# Changes to a nanobody against a bacterial nucleotidyltransferase

The target, a bacterial nucleotidyltransferase: MILPKREDVYHKIQLYRLLTAVLDSKLVSKSAFFKGGTAASMLGYLDRFSLDLDFDLKKGIALKKIDTELKKIFNKLDMRIDKKSSKTLYYVLKYESKPGLRNAIKLSFIPLEFKGNDYKPHYLPEIDRYANCQTVETMFGNKLVALTDRYKKTKTIAGRDLYDIHHFFTQGYKYNAKIISERTKKSVGSYLKELIDFIKDKVTEKTINEDLSYLLPPEKFNKIRKTLKNETLIFLNDEIQRII

The starting nanobody, numbered sequentially along the chain: QVQLQESGGGLVQAGGSLTLSCAVSGLIFDRYRMGWFRQAPGKEREFVAAISRTGDSTYYTDSVKGRFTISRDNAKNTVFLQMNSLKPEDTAVYYCAAMDAASDYPPYDDLAYIYWGQGTQVTVSS

A model of the two together, with the target as the first chain:
Amino acid sequence: MILPKREDVYHKIQLYRLLTAVLDSKLVSKSAFFKGGTAASMLGYLDRFSLDLDFDLKKGIALKKIDTELKKIFNKLDMRIDKKSSKTLYYVLKYESKPGLRNAIKLSFIPLEFKGNDYKPHYLPEIDRYANCQTVETMFGNKLVALTDRYKKTKTIAGRDLYDIHHFFTQGYKYNAKIISERTKKSVGSYLKELIDFIKDKVTEKTINEDLSYLLPPEKFNKIRKTLKNETLIFLNDEIQRII
Amino acid sequence: QVQLQESGGGLVQAGGSLTLSCAVSGLIFDRYRMGWFRQAPGKEREFVAAISRTGDSTYYTDSVKGRFTISRDNAKNTVFLQMNSLKPEDTAVYYCAAMDAASDYPPYDDLAYIYWGQGTQVTVSS
């Protein structure tokens, strides 16, 4: 996983210690699928920094048994629960760090909601482990929806969502159309038209700079910050013509 | 040692104005999204406003839109909340909080704010 700054190395170490311990637990690893920006970056599908660990939680899982096992893991790693959801497997963990540096990891197990998600085992060379992960097509499909879905739910825009969409297109990955249709209740073509209009209207250079100046090395950030929006719109317009 | 210290609270009549300040030390201020939260007696803490690390994006809960303005001065490590047209319903302890700007959490999610001030009382009399 690419680091924007040298000081982020220690957070990456703690993130990988936690991920390794989660994957080494038969109970936890069999109950969940690895996903999100960290999974995508570790698999080489994204080329940016990610702070947190996200999982899809299988249906029918005994939450209390997983919670008990996770607490044993946290204790072994010297990670303190700073905050916890009362309803879900969601933790903000604190690790020992130098003053003023990052010292927290979010660990989230999200109840599996969508039938369109696809998963398969992948090797993670940086930690020498296998994990059941969302496929890149599922990650891409979910990211295409996430940009507008985040705005509808929160009235916020994350520049990283635009960056990830652009990057998936530039790498030639295909997206899982089933997840787009399921999440949006629209045809893929209809949704991509909505997404284009949303990007034109709501995504600004300021939004892009705010988020990506922290997730990318300075040289990469400076190269893409002015062209990212327009190039993403070109990819989306081309995709609409291909599927129509 | 990270410290967030609110000031500027007090008693004000309905329709009046107050400016809250939050002085931040012990962290690299421009790496953090800043937020204001409030808690009235007997109620849960609620989101009021947030501002991006650069100040370019601001977010408000619906009940304060058009009346409150969040701002920040990164040279002075300070975040502000300008409160105008105050109502008795705005009476609460107001908290300043900091979230890592690289966090993928929405600005209203108090779980993502890892540093908190001790609060300042705002009382709006009718």

All structures here were predicted, and every binding outcome was computed from them rather than measured.

1. The first change was D104T, in CDR3. The aspartate had formed salt bridges with target R150 and R160 and packed against R160. The predicted verdict was essentially unchanged binding, so the starting design remained the reference. The nanobody adopted a different pose, with T104 hydrogen-bonded to target K5 and E7, so the tie said little about how threonine would suit the original site.

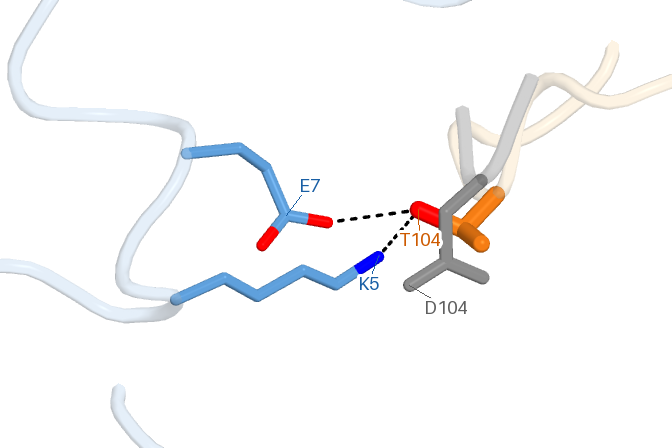
D104T near target K5 and E7, with the old binder laid onto the new pose, the old side chain gray, the new one orange and target residues blue. Throughout, dashed lines are the polar contacts of just the one model drawn; the text goes by what most predictions agree on, which may be fewer bonds.

2. R31D reversed a charge in CDR1, where the arginine had paired with target E7, packed on Y214 and sat near the like-charged K5. The computed effect on binding was unfavorable, and the change was dropped. The nanobody could no longer be placed with confidence. An aspartate facing E7 may have turned an attraction into a repulsion.

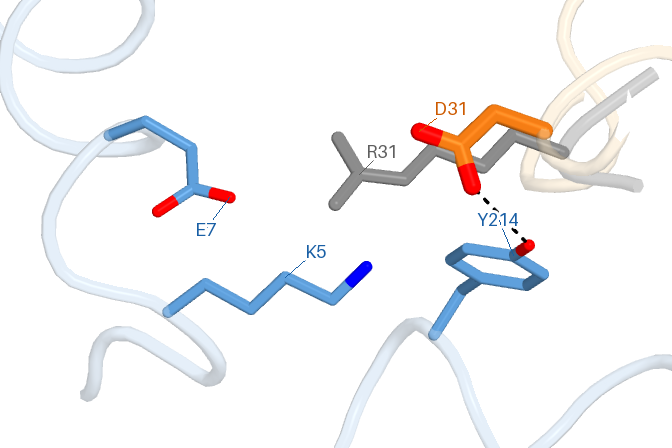
R31D with target K5, E7 and Y214.

3. A112G removed the methyl group from a CDR3 residue that had no consistent contact with the target. The prediction was a probable impairment, and alanine stayed. No reliable pose emerged. With no direct contact to lose, the likelier cost was extra flexibility in the loop.

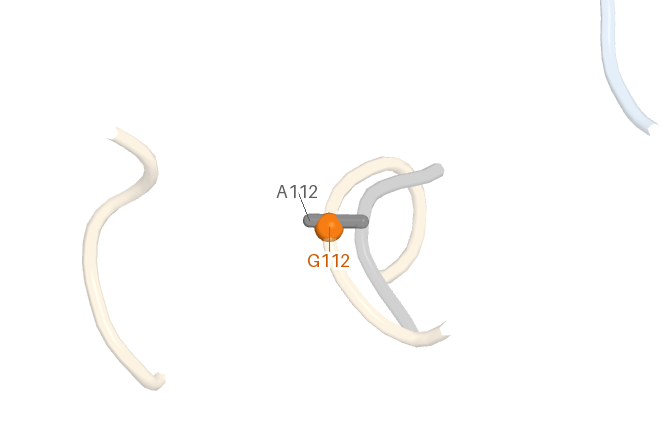
A112G, with no target residue close enough to draw.

4. Y105R replaced a CDR3 tyrosine that had hydrogen-bonded to target Y90 and packed against both Y90 and K106. The change was predicted to benefit binding, and this design became the reference. R105 kept only the packing on K106, and binder Y113 lost its backbone hydrogen bond to target K83. The contacts did not explain the gain, though they suggested that the aromatic ring was dispensable.

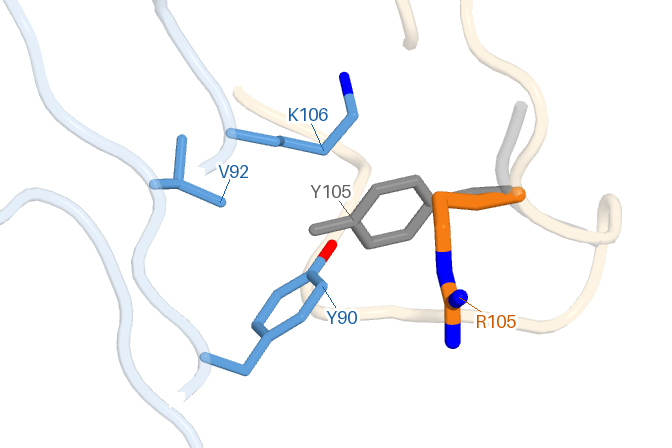
Y105R with target Y90, V92 and K106.

5. P106G altered the next CDR3 residue, a proline packed against target T154. Modelled affinity turned out lower, and the proline was kept. Glycine only grazed target T154 and T156. The ring had probably supplied both a packing surface and a constraint on the backbone, and glycine offered neither.

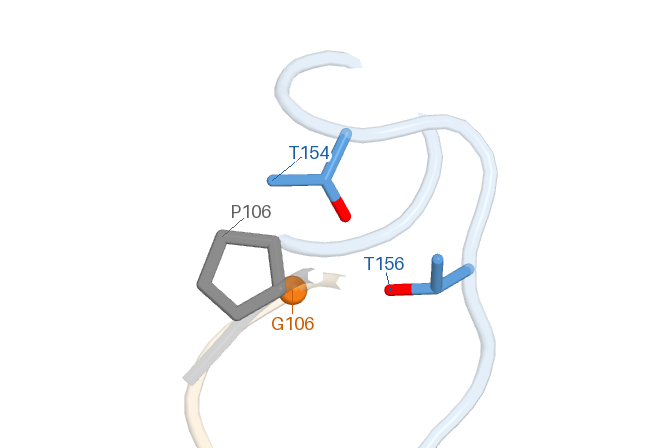
P106G with target T154 and T156.

6. R31N returned to the CDR1 arginine, which in the reference paired with target E7 and packed on Y214 but lay near the positive K5 and R102. The predicted verdict was improved binding, and the change was carried forward. N31 still packed on Y214, while the salt bridge and both like-charge encounters disappeared. With charges of both signs nearby on the target, a neutral polar residue plausibly fitted better than either arginine or aspartate.

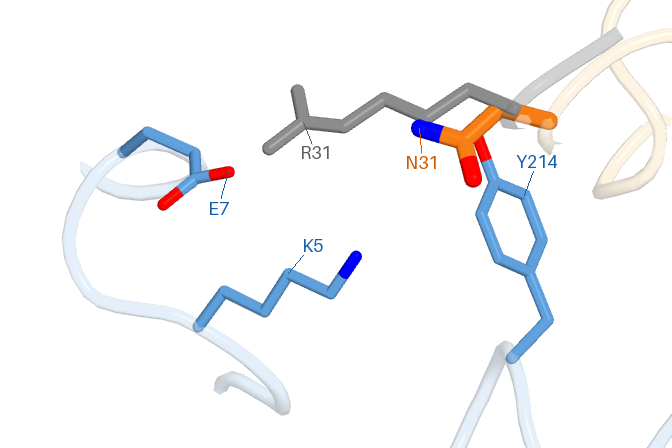
R31N with target K5, E7 and Y214.

7. D104Y put an aromatic ring into CDR3. In the current reference, D104 made a backbone hydrogen bond to target R150 and sat near the acidic D52 and D54. The computed effect was strongly unfavorable, and aspartate stayed. Y104 hydrogen-bonded to target K143 and D161 and packed on R150, A158, R160 and D161, while binder R105 picked up packing on target Y90. However, binder D100 lost its packing on target L51, A101 its packing on Y214, and S103 its backbone hydrogen bond to R160. The bulky ring seemed to have made its own contacts by displacing the preceding stretch of loop.

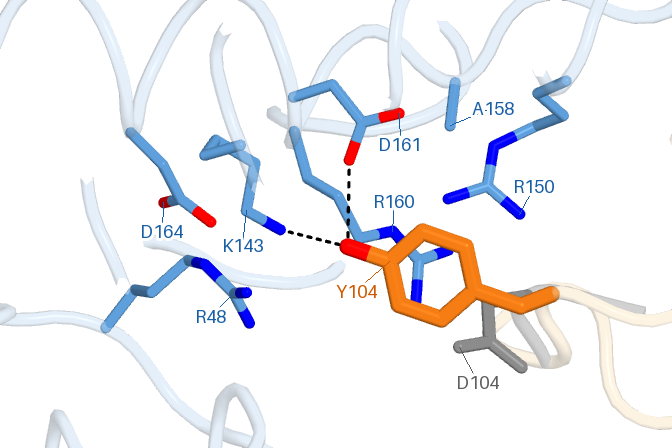
D104Y with target R48, K143, R150, A158, R160, D161 and D164.

8. A112G came up again, now alongside R105 and N31, with the alanine just brushing target Y90. The prediction was again a probable impairment, and the reference stood. Glycine brushed Y90 too, but its neighbors rearranged: binder R105 moved its packing from target K106 to Y90, and binder D110 and L111 gained backbone hydrogen bonds to target K83 and Y90, respectively. Both results with this change suggested that alanine helped hold the loop's shape.

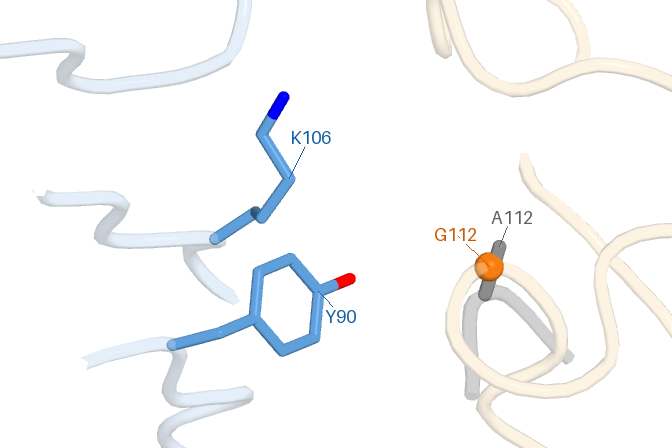
A112G with target Y90 and K106.

9. L111Y enlarged a CDR3 leucine that had packed on target K83, S85 and Y90. The change was predicted to be roughly neutral for binding, so leucine was retained. Tyrosine kept the packing on K83 and Y90 but not on S85. This patch of strand and loop apparently accepted either large side chain, with nothing extra to offer the ring.

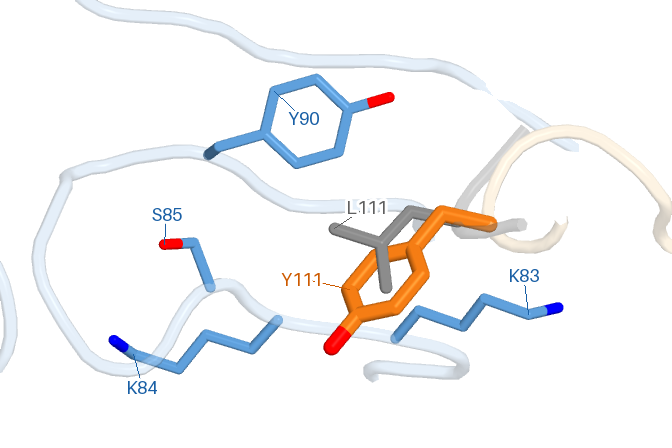
L111Y with target K83, K84, S85 and Y90.

10. A102D introduced a charge into CDR3, where the alanine had packed on target L51 and Y214 and made a backbone hydrogen bond to R160. Modelled affinity turned out far lower, and the change was discarded. The prediction no longer settled on a dependable pose. A carboxylate pressed between leucine and tyrosine would probably be cramped and poorly solvated, even with target arginines nearby.

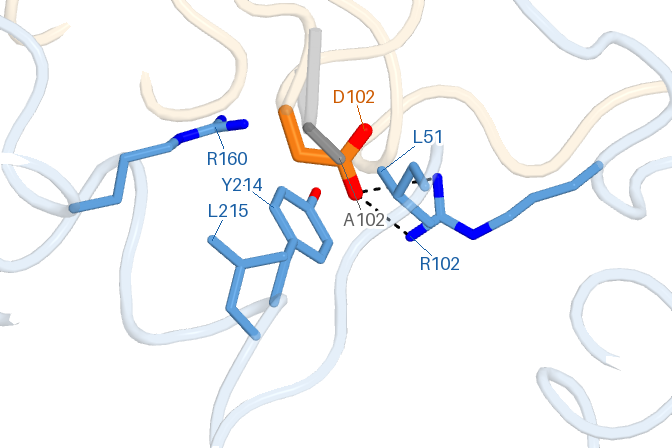
A102D with target L51, R102, R160, Y214 and L215.

11. N31I made a branched hydrophobic residue of the CDR1 asparagine that packed on target Y214. The predicted verdict was sharply reduced binding, and asparagine stayed. I31 held no consistent contact with the target, and binder D100 lost its packing on target L51. Isoleucine may have suited the charged surroundings poorly, or its branching may have disturbed the local backbone.

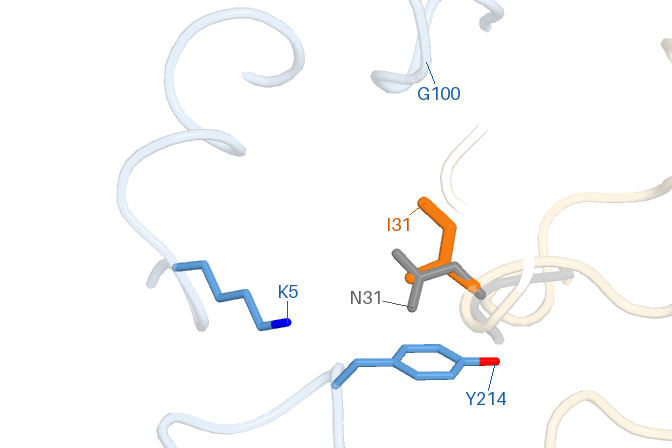
N31I with target K5, G100 and Y214.

12. Y108R exchanged a CDR3 tyrosine that had packed on target T154. The computed effect on binding was close to null, and the reference was unchanged. Arginine made only glancing contact with T154, which suggested that packing from this position mattered less than the proline at binder position 106.

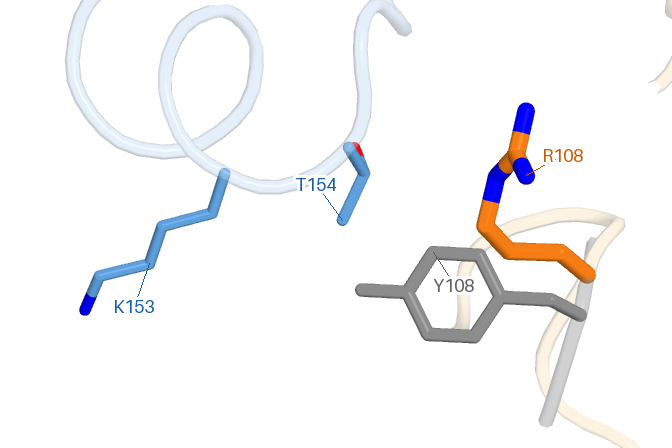
Y108R with target K153 and T154.

13. M34Y changed a CDR1 methionine that had no regular contact with the target. The prediction was a probable improvement, and the design became the reference. Tyrosine made no regular contact either, but binder R53 in CDR2 gained a backbone hydrogen bond to target E210. Position 34 usually points into a nanobody's core, so the larger residue may have acted by adjusting the neighboring loops.

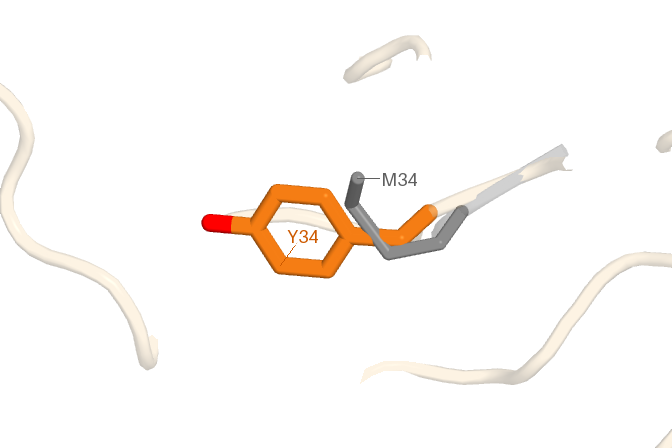
M34Y, with no target residue close enough to draw.

14. Y113L replaced a CDR3 tyrosine that was only lightly touching target K83. The change was predicted to be detrimental to binding, and tyrosine was kept. Leucine touched K83 just as lightly, but the binder's framework R45 now lay near that lysine. The ring may have supported an arrangement that kept the two positive charges apart.

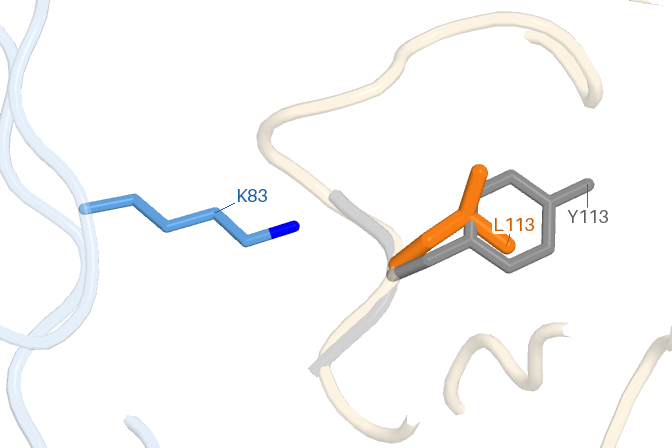
Y113L with target K83.

15. D56S removed a charge from CDR2, where the aspartate had packed on target K206 and made a backbone hydrogen bond to it. Modelled affinity turned out higher, and the change was kept. S56 hydrogen-bonded to target E210 instead, and binder R53 gained a hydrogen bond to the E210 backbone. A small hydroxyl could donate a bond to this glutamate where a carboxylate would be repelled, which probably let CDR2 settle against the helix.

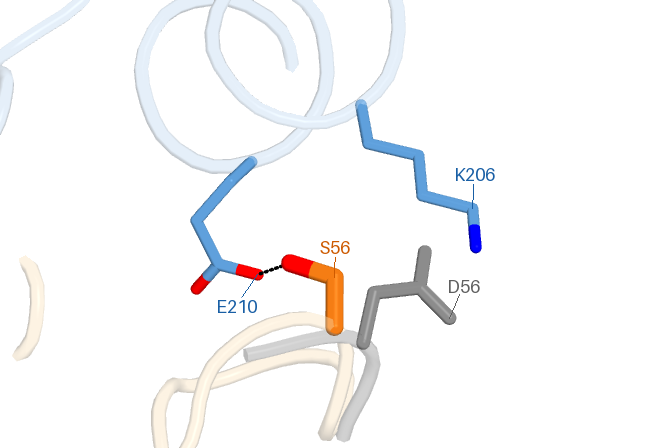
D56S with target K206 and E210.

The best design carried R31N, M34Y, D56S and Y105R. Its interface was modelled with confidence, and it was predicted to bind far better than the start.

Its sequence: QVQLQESGGGLVQAGGSLTLSCAVSGLIFDNYRYGWFRQAPGKEREFVAAISRTGSSTYYTDSVKGRFTISRDNAKNTVFLQMNSLKPEDTAVYYCAAMDAASDRPPYDDLAYIYWGQGTQVTVSS

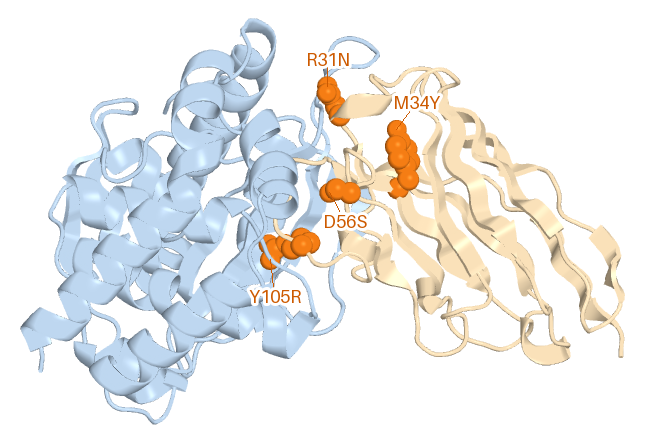
The whole final complex, with the target pale blue, the binder pale orange and side chains that differ from the start as orange spheres.

The predictions favored a binder whose CDR3 lay closely along the target. At its center, binder D100, A101 and A102 packed on target L51 and Y214, D100 paired with target R102, and the backbone of binder residues 102 to 104 bonded to target R160 and R150. This stretch preferred a small nonpolar residue at 102 and a compact one at 104. Further along, binder P106 and P107 rested on target T154 and T156, and arginine was favored over tyrosine at 105, against target Y90 and K106. Near target K83, the models preferred tyrosine at binder position 113 and accepted leucine or tyrosine at 111.

On the target's helix, E210 favored small hydroxyl partners, supplied by binder S52, T54 and S56, while binder R53 bonded to S213 and packed on Y214. Neutral, polar asparagine did best at binder position 31, and tyrosine at 34 seemed to help indirectly. The changes the predictions argued against were glycine at 106 or 112, aspartate at 31 or 102, isoleucine at 31, leucine at 113 and a bulky ring at 104.